The starting design was a 65-residue helical minibinder that lay with its second helix across the copper homeostasis protein CutC from Ligilactobacillus hayakitensis, supported by its third helix. Every structure and binding outcome described here was computed, and none was measured.

Target sequence: MLLKDFKVASMSNAINAIQNGAQRITLHNHNLTPSRGMIAEITKYAHEHRVSVNVIINQSFDTNNKLTDSDIKILETDIFECQALGVDSVEFSCFTNDSFDEDAATQLLAACGGMACNLGILNQDIPTKVLERSFEWANDNYLDRIYVDNVDQFELASKYFATEQIVLSTTKDSNLNNNSIKQIRL

Starting binder sequence: SDEERERVERIVRRLLRAAGIHDEKIVGYIIRRVLLYLEFDPTLTDEEIEAIVRELMAEEARRAR

Structure prediction before any mutation:
Amino acid sequence: MLLKDFKVASMSNAINAIQNGAQRITLHNHNLTPSRGMIAEITKYAHEHRVSVNVIINQSFDTNNKLTDSDIKILETDIFECQALGVDSVEFSCFTNDSFDEDAATQLLAACGGMACNLGILNQDIPTKVLERSFEWANDNYLDRIYVDNVDQFELASKYFATEQIVLSTTKDSNLNNNSIKQIRL
Amino acid sequence: SDEERERVERIVRRLLRAAGIHDEKIVGYIIRRVLLYLEFDPTLTDEEIEAIVRELMAEEARRAR
Repeated sequence: MLLKDFKVASMSNAINAIQNGAQRITLHNHNLTPSRGMIAEITKYAHEHRVSVNVIINQSFDTNNKLTDSDIKILETDIFECQALGVDSVEFSCFTNDSFDEDAATQLLAACGGMACNLGILNQDIPTKVLERSFEWANDNYLDRIYVDNVDQFELASKYFATEQIVLSTTKDSNLNNNSIKQIRL
Repeated sequence: SDEERERVERIVRRLLRAAGIHDEKIVGYIIRRVLLYLEFDPTLTDEEIEAIVRELMAEEARRAR
């Protein structure tokens, strides 16, 4: 059975996704952390329908540089708010243009507490060596899921994760030629 | 659900304790992995969950090498 994760940025789209059989929804605002009010209300609705909620944790930071202490505190606060609101998982991405910021990622992971923590690429153009380092880090640190944007990234991630832990972002609800793909995000 | 998480936690802790696994990071990870399997199939029996936990313990043993 293919698990369907729907990426949604509004209450109406969350309702539609759940009506279309979403087992999970991913909340975002243009790939940034959505408002606390949106997280609270959509999570309540999703849980009433037995749907899991993942939230993208991201802000408009300069990707030429690693995250500053202030940047990390902003993201940690977003994560703490998700935990307080009963969110099931968070997805963060700590890529610069040419590296994976392991120190920042480790701090964000610690902030997740008991929530599931996921790594996302968020359609960034990341060199293969940097991606592989991030997957190695994620596996070493017991991250729960990896969100990838194409089949090549899926294959790379599968060297480090069980296929049940890899979510492929796609526009196709079906017509997948790879039965190893267990989860998709639409 | 809270009820489902408590059921999973009880099974995981029993099996991991019997195998001498006490690291809370590993315990928590296996609980969350089982909850992921329940997202795929919410009708899994306790017996099926136990089989999944044993396979995850084997994966963890391979990781440590």

At one end of the interface, the binder's Lys25, Tyr29, Glu60 and Arg63 gathered around Tyr142 in a target loop. In the middle, binder Arg32 paired with target Asp144, while binder Tyr29, Arg33 and Leu36 met target Gln165. At the other end, binder Glu39 formed a salt bridge with target Arg24, and binder Phe40 rested against target Leu3, Glu164, Lys182 and Gln183. All mutations below were made in the binder.

## Trial 1: positions 35 and 65

Leucine 35 was changed to aspartate and arginine 65 to serine. Neither original residue, in the second helix and at the C-terminus respectively, had a steady contact with the target. Predicted binding improved, and the variant became the working design. The new residues also stayed clear of the target, although binder Glu39 gained a hydrogen bond to target Ser52. The contacts offered no clear explanation for the improvement.

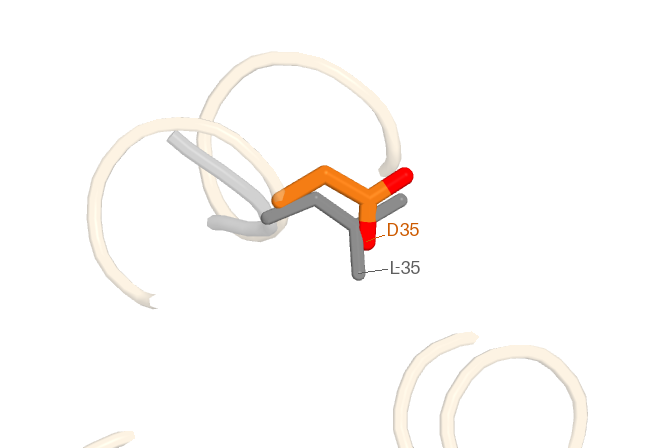
Leucine 35 to aspartate, with the old side chain gray and the new one orange; target residues, blue in the close-ups, were too distant to be drawn here. These views use one predicted model apiece and draw its polar contacts as dashes; the text follows the consensus of the predictions, so the two can differ.

## Trial 2: positions 32 and 39

This trial combined arginine 32 to alanine with glutamate 39 to asparagine. Arg32 had lain against target Ala116 and Asp144, forming a salt bridge to the latter and a hydrogen bond to the Tyr142 backbone. Glu39 had engaged target Arg24 and Ser52. Predicted binding was sharply reduced, and the variant could not be placed reliably on the target. Removing charge pairs from two parts of the helix at once was a plausible cause.

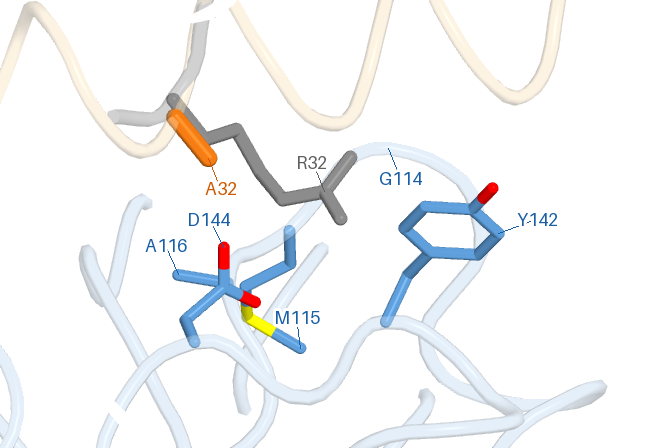
Arginine 32 to alanine, overlaid on the earlier pose, near target Ala116, Tyr142 and Asp144.

## Trial 3: positions 1, 36 and 40

The mutations were serine 1 to asparagine, leucine 36 to proline and phenylalanine 40 to methionine. Ser1 had no stable contact, Leu36 leaned on target Gln165, and Phe40 covered target Leu3, Lys182 and Gln183. The variant came out behind in the prediction. Asn1 grazed target Arg50, Pro36 brushed target Leu3 and Gln183, and Met40 settled against target Met1, Leu2, Leu3 and Gln23. Binder Glu4 also formed a salt bridge with target Arg50. With contacts both gained and lost, no single cause stood out.

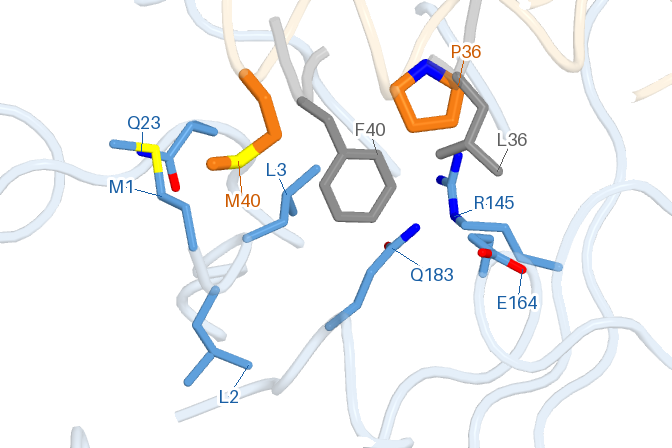
Phenylalanine 40 to methionine and leucine 36 to proline, with target Met1, Leu2, Leu3, Gln23 and Gln183.

## Trial 4: positions 26, 36 and 60

Isoleucine 26 to valine and leucine 36 to methionine were paired with glutamate 60 to phenylalanine. Ile26 had only skimmed target Tyr142, Leu36 had contacted target Gln165, and Glu60, in the third helix, had both touched and hydrogen-bonded to Tyr142. The variant fell far behind in the prediction. Val26 remained marginal, and Met36 reached target Arg145 as well as Gln165. Phe60 lay against Tyr142 but could not hydrogen-bond to it, and binder Arg63 no longer rested on that ring. Disturbance around the tyrosine probably contributed.

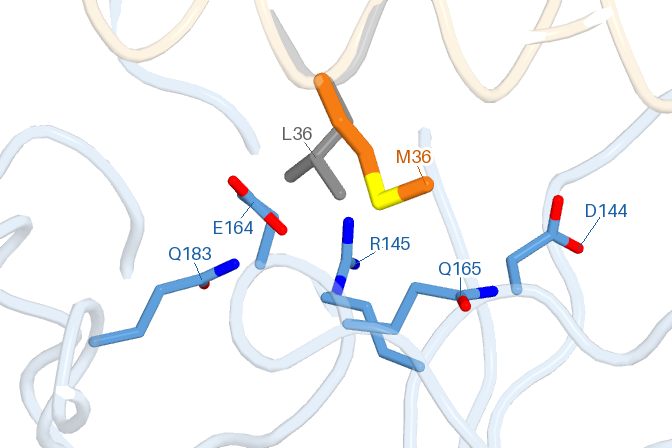
Leucine 36 to methionine, with target Asp144, Arg145, Glu164, Gln165 and Gln183.

## Trial 5: positions 29, 33 and 39

Here the mutations were tyrosine 29 to valine, arginine 33 to glutamate and glutamate 39 to phenylalanine. Tyr29 had lain against target Tyr142 and hydrogen-bonded to target Gln165, which Arg33 also touched. Glu39 had bonded to target Arg24 and Ser52. Predicted binding was greatly reduced, with no dependable binding arrangement. Valine lacked tyrosine's reach and hydroxyl, and Glu33 may have been repelled by target Glu164, but the effects could not be separated.

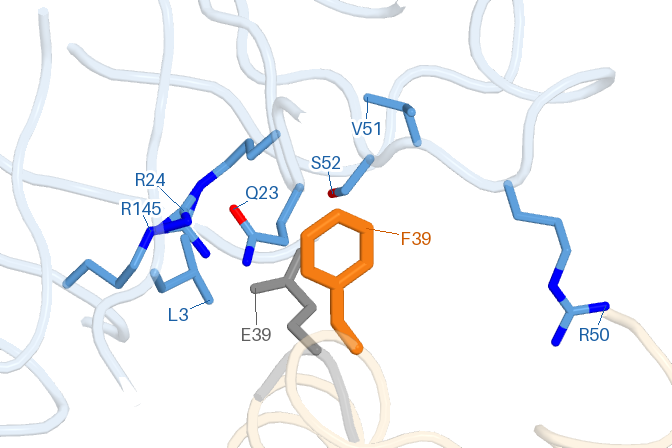
Glutamate 39 to phenylalanine, overlaid on the earlier pose, near target Leu3, Gln23, Arg24 and Ser52.

## Trial 6: positions 25 and 63

Lysine 25 was changed to arginine and arginine 63 to glutamine. Both original residues flanked target Tyr142, and Arg63 also hydrogen-bonded to the side chain and backbone of target Asn139. A large reduction in predicted binding followed. Arg25 stayed against Tyr142 and binder Ile26 closed in on it, but Gln63 only brushed Asn139. The shorter, neutral glutamine probably could not span both target residues as arginine had.

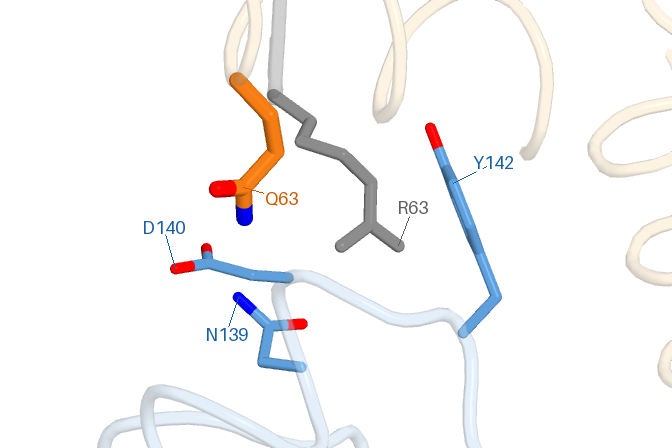
Arginine 63 to glutamine, with target Asn139, Asp140 and Tyr142.

## Trial 7: positions 18, 37 and 50

This variant carried alanine 18 to glutamate, tyrosine 37 to histidine and glutamate 50 to alanine. Of the original residues, only Tyr37 reached the target, grazing Glu164. Predicted binding was essentially unchanged, and the working design was retained. His37 made the same faint contact, while Glu18 and Ala50 made none that persisted. Target Glu164 gained a salt bridge from binder Arg33 and contact with binder Leu36, while binder Glu39 lost its hydrogen bond to target Ser52. The mutated positions were probably too peripheral to matter much.

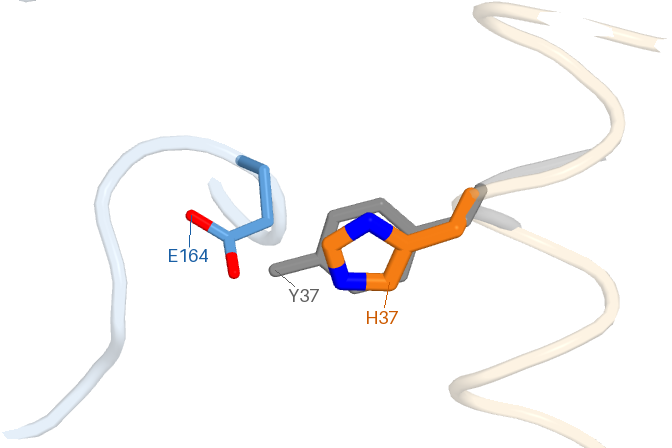
Tyrosine 37 to histidine, beside target Glu164.

## Trial 8: positions 33 and 40

Arginine 33 to asparagine was tested with phenylalanine 40 to alanine. Arg33 had rested on target Gln165, and Phe40 on target Leu3, Lys182 and Gln183. The variant came out far behind in the prediction and had no credible docked position. Both replacements were much smaller, which likely left too little surface against the target.

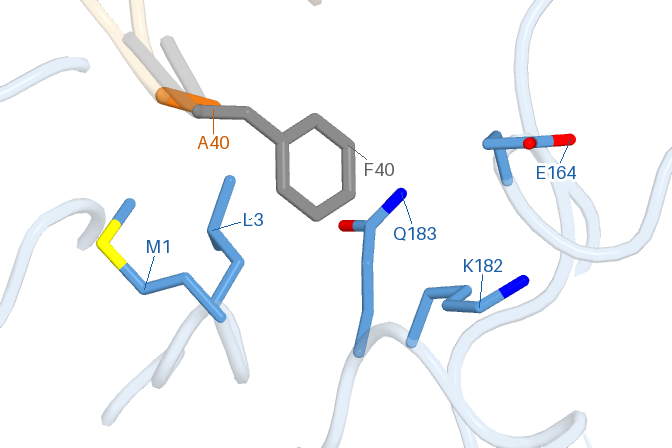
Phenylalanine 40 to alanine, overlaid on the earlier pose, near target Leu3, Lys182 and Gln183.

## Trial 9: positions 39, 40 and 57

The mutations were glutamate 39 to leucine, phenylalanine 40 to methionine and methionine 57 to isoleucine. Glu39 had made polar contacts with target Arg24 and Ser52, Phe40 had covered target Leu3, Lys182 and Gln183, and Met57 had no steady partner. This variant came out ahead in the prediction and became the working design.

Leu39 nestled against target Leu3, Gln23 and Ser52, and Met40 against target Leu3, Glu164 and Gln183, while Ile57 stayed off the interface. Binder Ile26 moved onto target Tyr142, and binder Leu36 left target Gln165. Nonpolar packing around Leu3 may have been worth more than the Arg24 salt bridge, which was evidently dispensable in this combination.

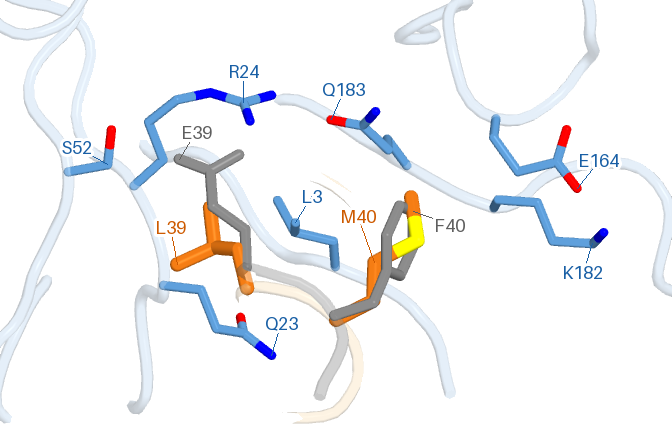
Phenylalanine 40 to methionine and glutamate 39 to leucine, with target Leu3, Gln23, Arg24, Ser52 and Gln183.

## Trial 10: positions 25 and 39

Lysine 25 to arginine was combined with leucine 39 to phenylalanine. Lys25 had lain along target Tyr142, and Leu39 against target Leu3, Gln23 and Ser52. Predicted binding was reduced. Arg25 kept the tyrosine contact, but Phe39 missed Ser52, and binder Met40 parted from target Leu3 and Gln183. The bulkier ring may have crowded its neighbor, though a cost from Arg25 could not be excluded.

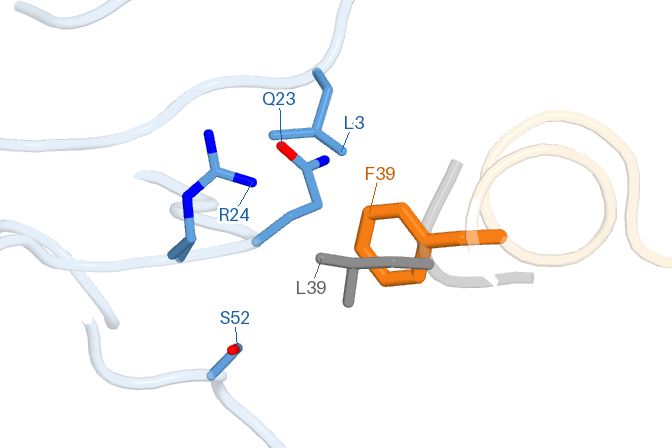
Leucine 39 to phenylalanine, with target Leu3, Gln23, Arg24 and Ser52.

## Trial 11: positions 25, 29 and 63

This trial introduced lysine 25 to leucine, tyrosine 29 to methionine and arginine 63 to glutamate. All of the original residues had contacted target Tyr142, with Tyr29 also hydrogen-bonding to target Gln165 and Arg63 to target Asn139. Predicted binding was severely reduced, and the binder's placement became uncertain. The mutations probably dismantled much of the cradle around Tyr142, along with the hydrogen bonds on either side.

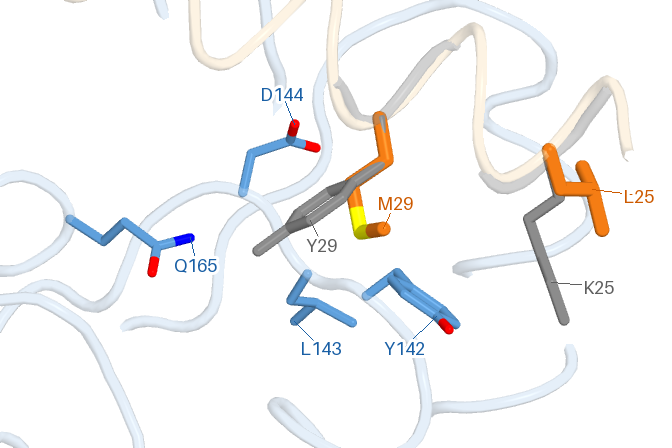
Tyrosine 29 to methionine and lysine 25 to leucine, overlaid on the earlier pose, near target Tyr142 and Gln165.

## Trial 12: positions 29 and 33

Tyrosine 29 to valine was paired with arginine 33 to valine. In the working design both residues hydrogen-bonded to target Gln165, and Tyr29 also lay against target Tyr142. The prediction put the variant far behind, without a trustworthy bound structure. Valine has no side-chain hydrogen-bonding group and favors helices only weakly, and either property could have mattered.

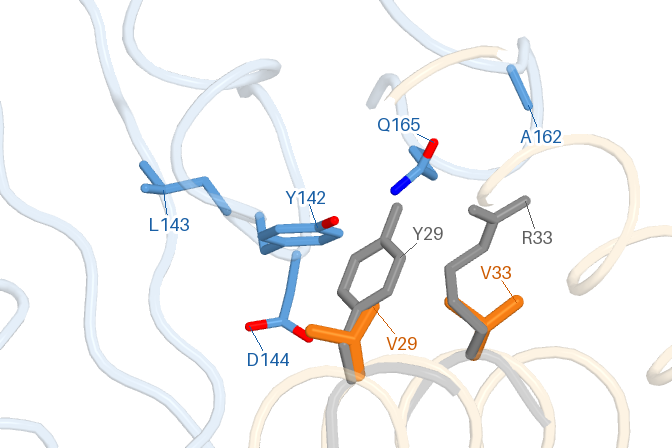
Tyrosine 29 to valine and arginine 33 to valine, overlaid on the earlier pose, near target Tyr142, Ala162 and Gln165.

## Trial 13: positions 33, 36 and 39

The mutations were arginine 33 to isoleucine, leucine 36 to phenylalanine and leucine 39 to valine. Arg33 had bonded to target Gln165, Leu36 had lightly touched target Leu3, Arg24, Glu164 and Gln183, and Leu39 had fitted against target Leu3, Gln23 and Ser52. Predicted binding was heavily reduced, and no convincing complex emerged. Losing Arg33 was a likely factor, since every variant lacking it fared similarly, although it was never changed alone.

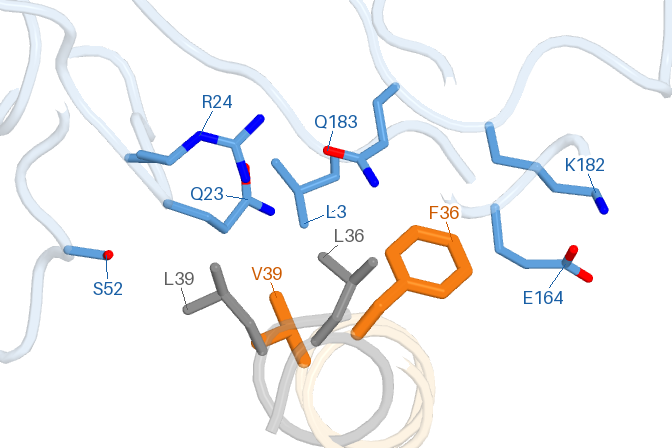
Leucine 36 to phenylalanine and leucine 39 to valine, overlaid on the earlier pose, near target Leu3, Arg24, Ser52 and Gln183.

## Trial 14: positions 25 and 37

Lysine 25 was changed to valine and tyrosine 37 to glutamine. Lys25 had contacted target Tyr142, and Tyr37 now lay against target Glu164. The variant came out behind in the prediction. Val25 still touched Tyr142, and Gln37 hydrogen-bonded to Glu164, so the contacts did not readily explain the loss. The smaller side chains may simply have covered less of their partners.

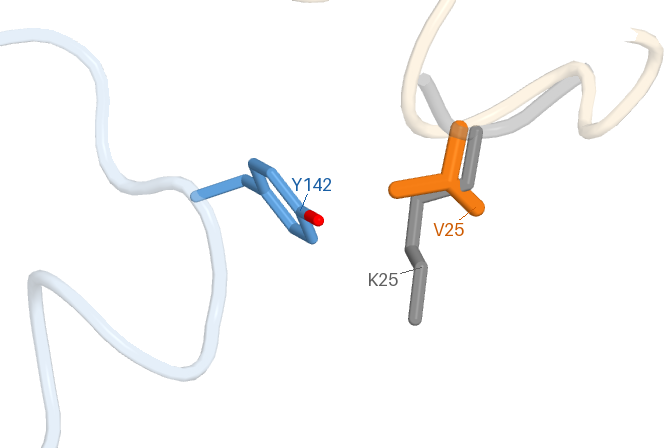
Lysine 25 to valine, beside target Tyr142.

## Trial 15: positions 29 and 60

Tyrosine 29 to histidine was tested with glutamate 60 to alanine. Both original residues had touched target Tyr142, with Glu60 hydrogen-bonding to it and Tyr29 to target Gln165. Predicted binding was reduced by a wide margin. His29 stayed against Tyr142 and bonded to its backbone but no longer bonded to Gln165, and Ala60 lost steady contact altogether. A new salt bridge from binder Arg33 to target Glu164 apparently could not offset these losses.

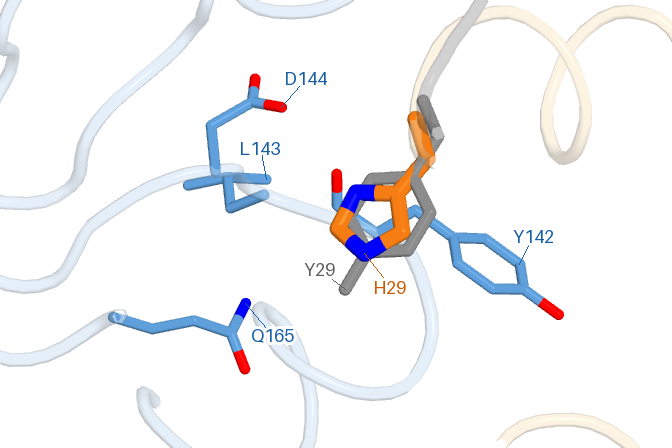
Tyrosine 29 to histidine, with target Tyr142, Leu143, Asp144 and Gln165.

## Trial 16: positions 16 and 36

Leucine 16 to alanine was combined with leucine 36 to proline. Leu16, in the first helix, had no lasting target contact, and Leu36 only skimmed target Leu3, Arg24, Glu164 and Gln183. Predicted binding improved, making this the working design. Ala16 remained off the interface, and Pro36 brushed Leu3 and Gln183. Binder Met40 left Gln183 and spread onto target Met1, Leu2 and Gln23, while binder Leu39 released Gln23.

Proline can bend a helix and may have steered Met40 toward the target's N-terminus, as the similar contacts in trial 3 suggested. That earlier variant had come out behind, so any benefit of proline probably depended on the other residues present, perhaps Leu39.

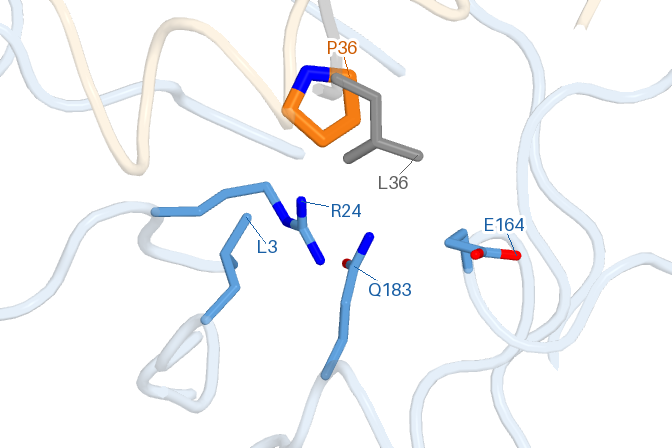
Leucine 36 to proline, with target Leu3, Arg24, Glu164 and Gln183.

## The final design and the target's preferences

The best design came from trial 16 and accumulated Ala16, Asp35, Pro36, Leu39, Met40, Ile57 and Ser65. Its predicted binding was greatly improved over the start, and its interface was modelled with confidence.

Final binder sequence: SDEERERVERIVRRLARAAGIHDEKIVGYIIRRVDPYLLMDPTLTDEEIEAIVRELIAEEARRAS

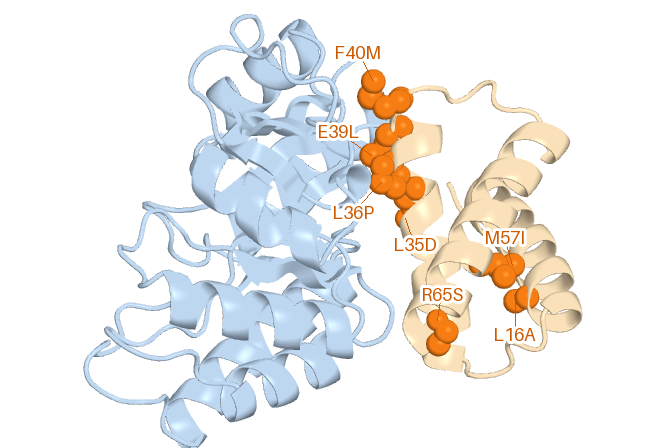
The final complex, with the target pale blue, the binder pale orange and side chains that differ from the start as orange spheres.

Because mutations were always tested in groups, the preferences at individual positions remained inferences. The predictions favored enclosing target Tyr142 with binder Lys25, Ile26, Tyr29, Glu60 and Arg63. Contact alone seemed insufficient there: position 29 suited a long aromatic able to hydrogen-bond to target Gln165, position 60 an acceptor for Tyr142, and position 63 a long donor reaching target Asn139. In the middle, they favored arginines at positions 32 and 33, facing target Asp144 and Gln165.

Around target Leu3, the predictions favored nonpolar, aliphatic side chains, with leucine at position 39 and methionine at position 40. Proline at position 36 suited only some sequence contexts, and a salt bridge from binder Glu4 to target Arg50 completed the final interface. The predictions argued against phenylalanine at position 39, alanine at position 40, and replacing Lys25, Tyr29, Arg32, Arg33, Glu60 or Arg63.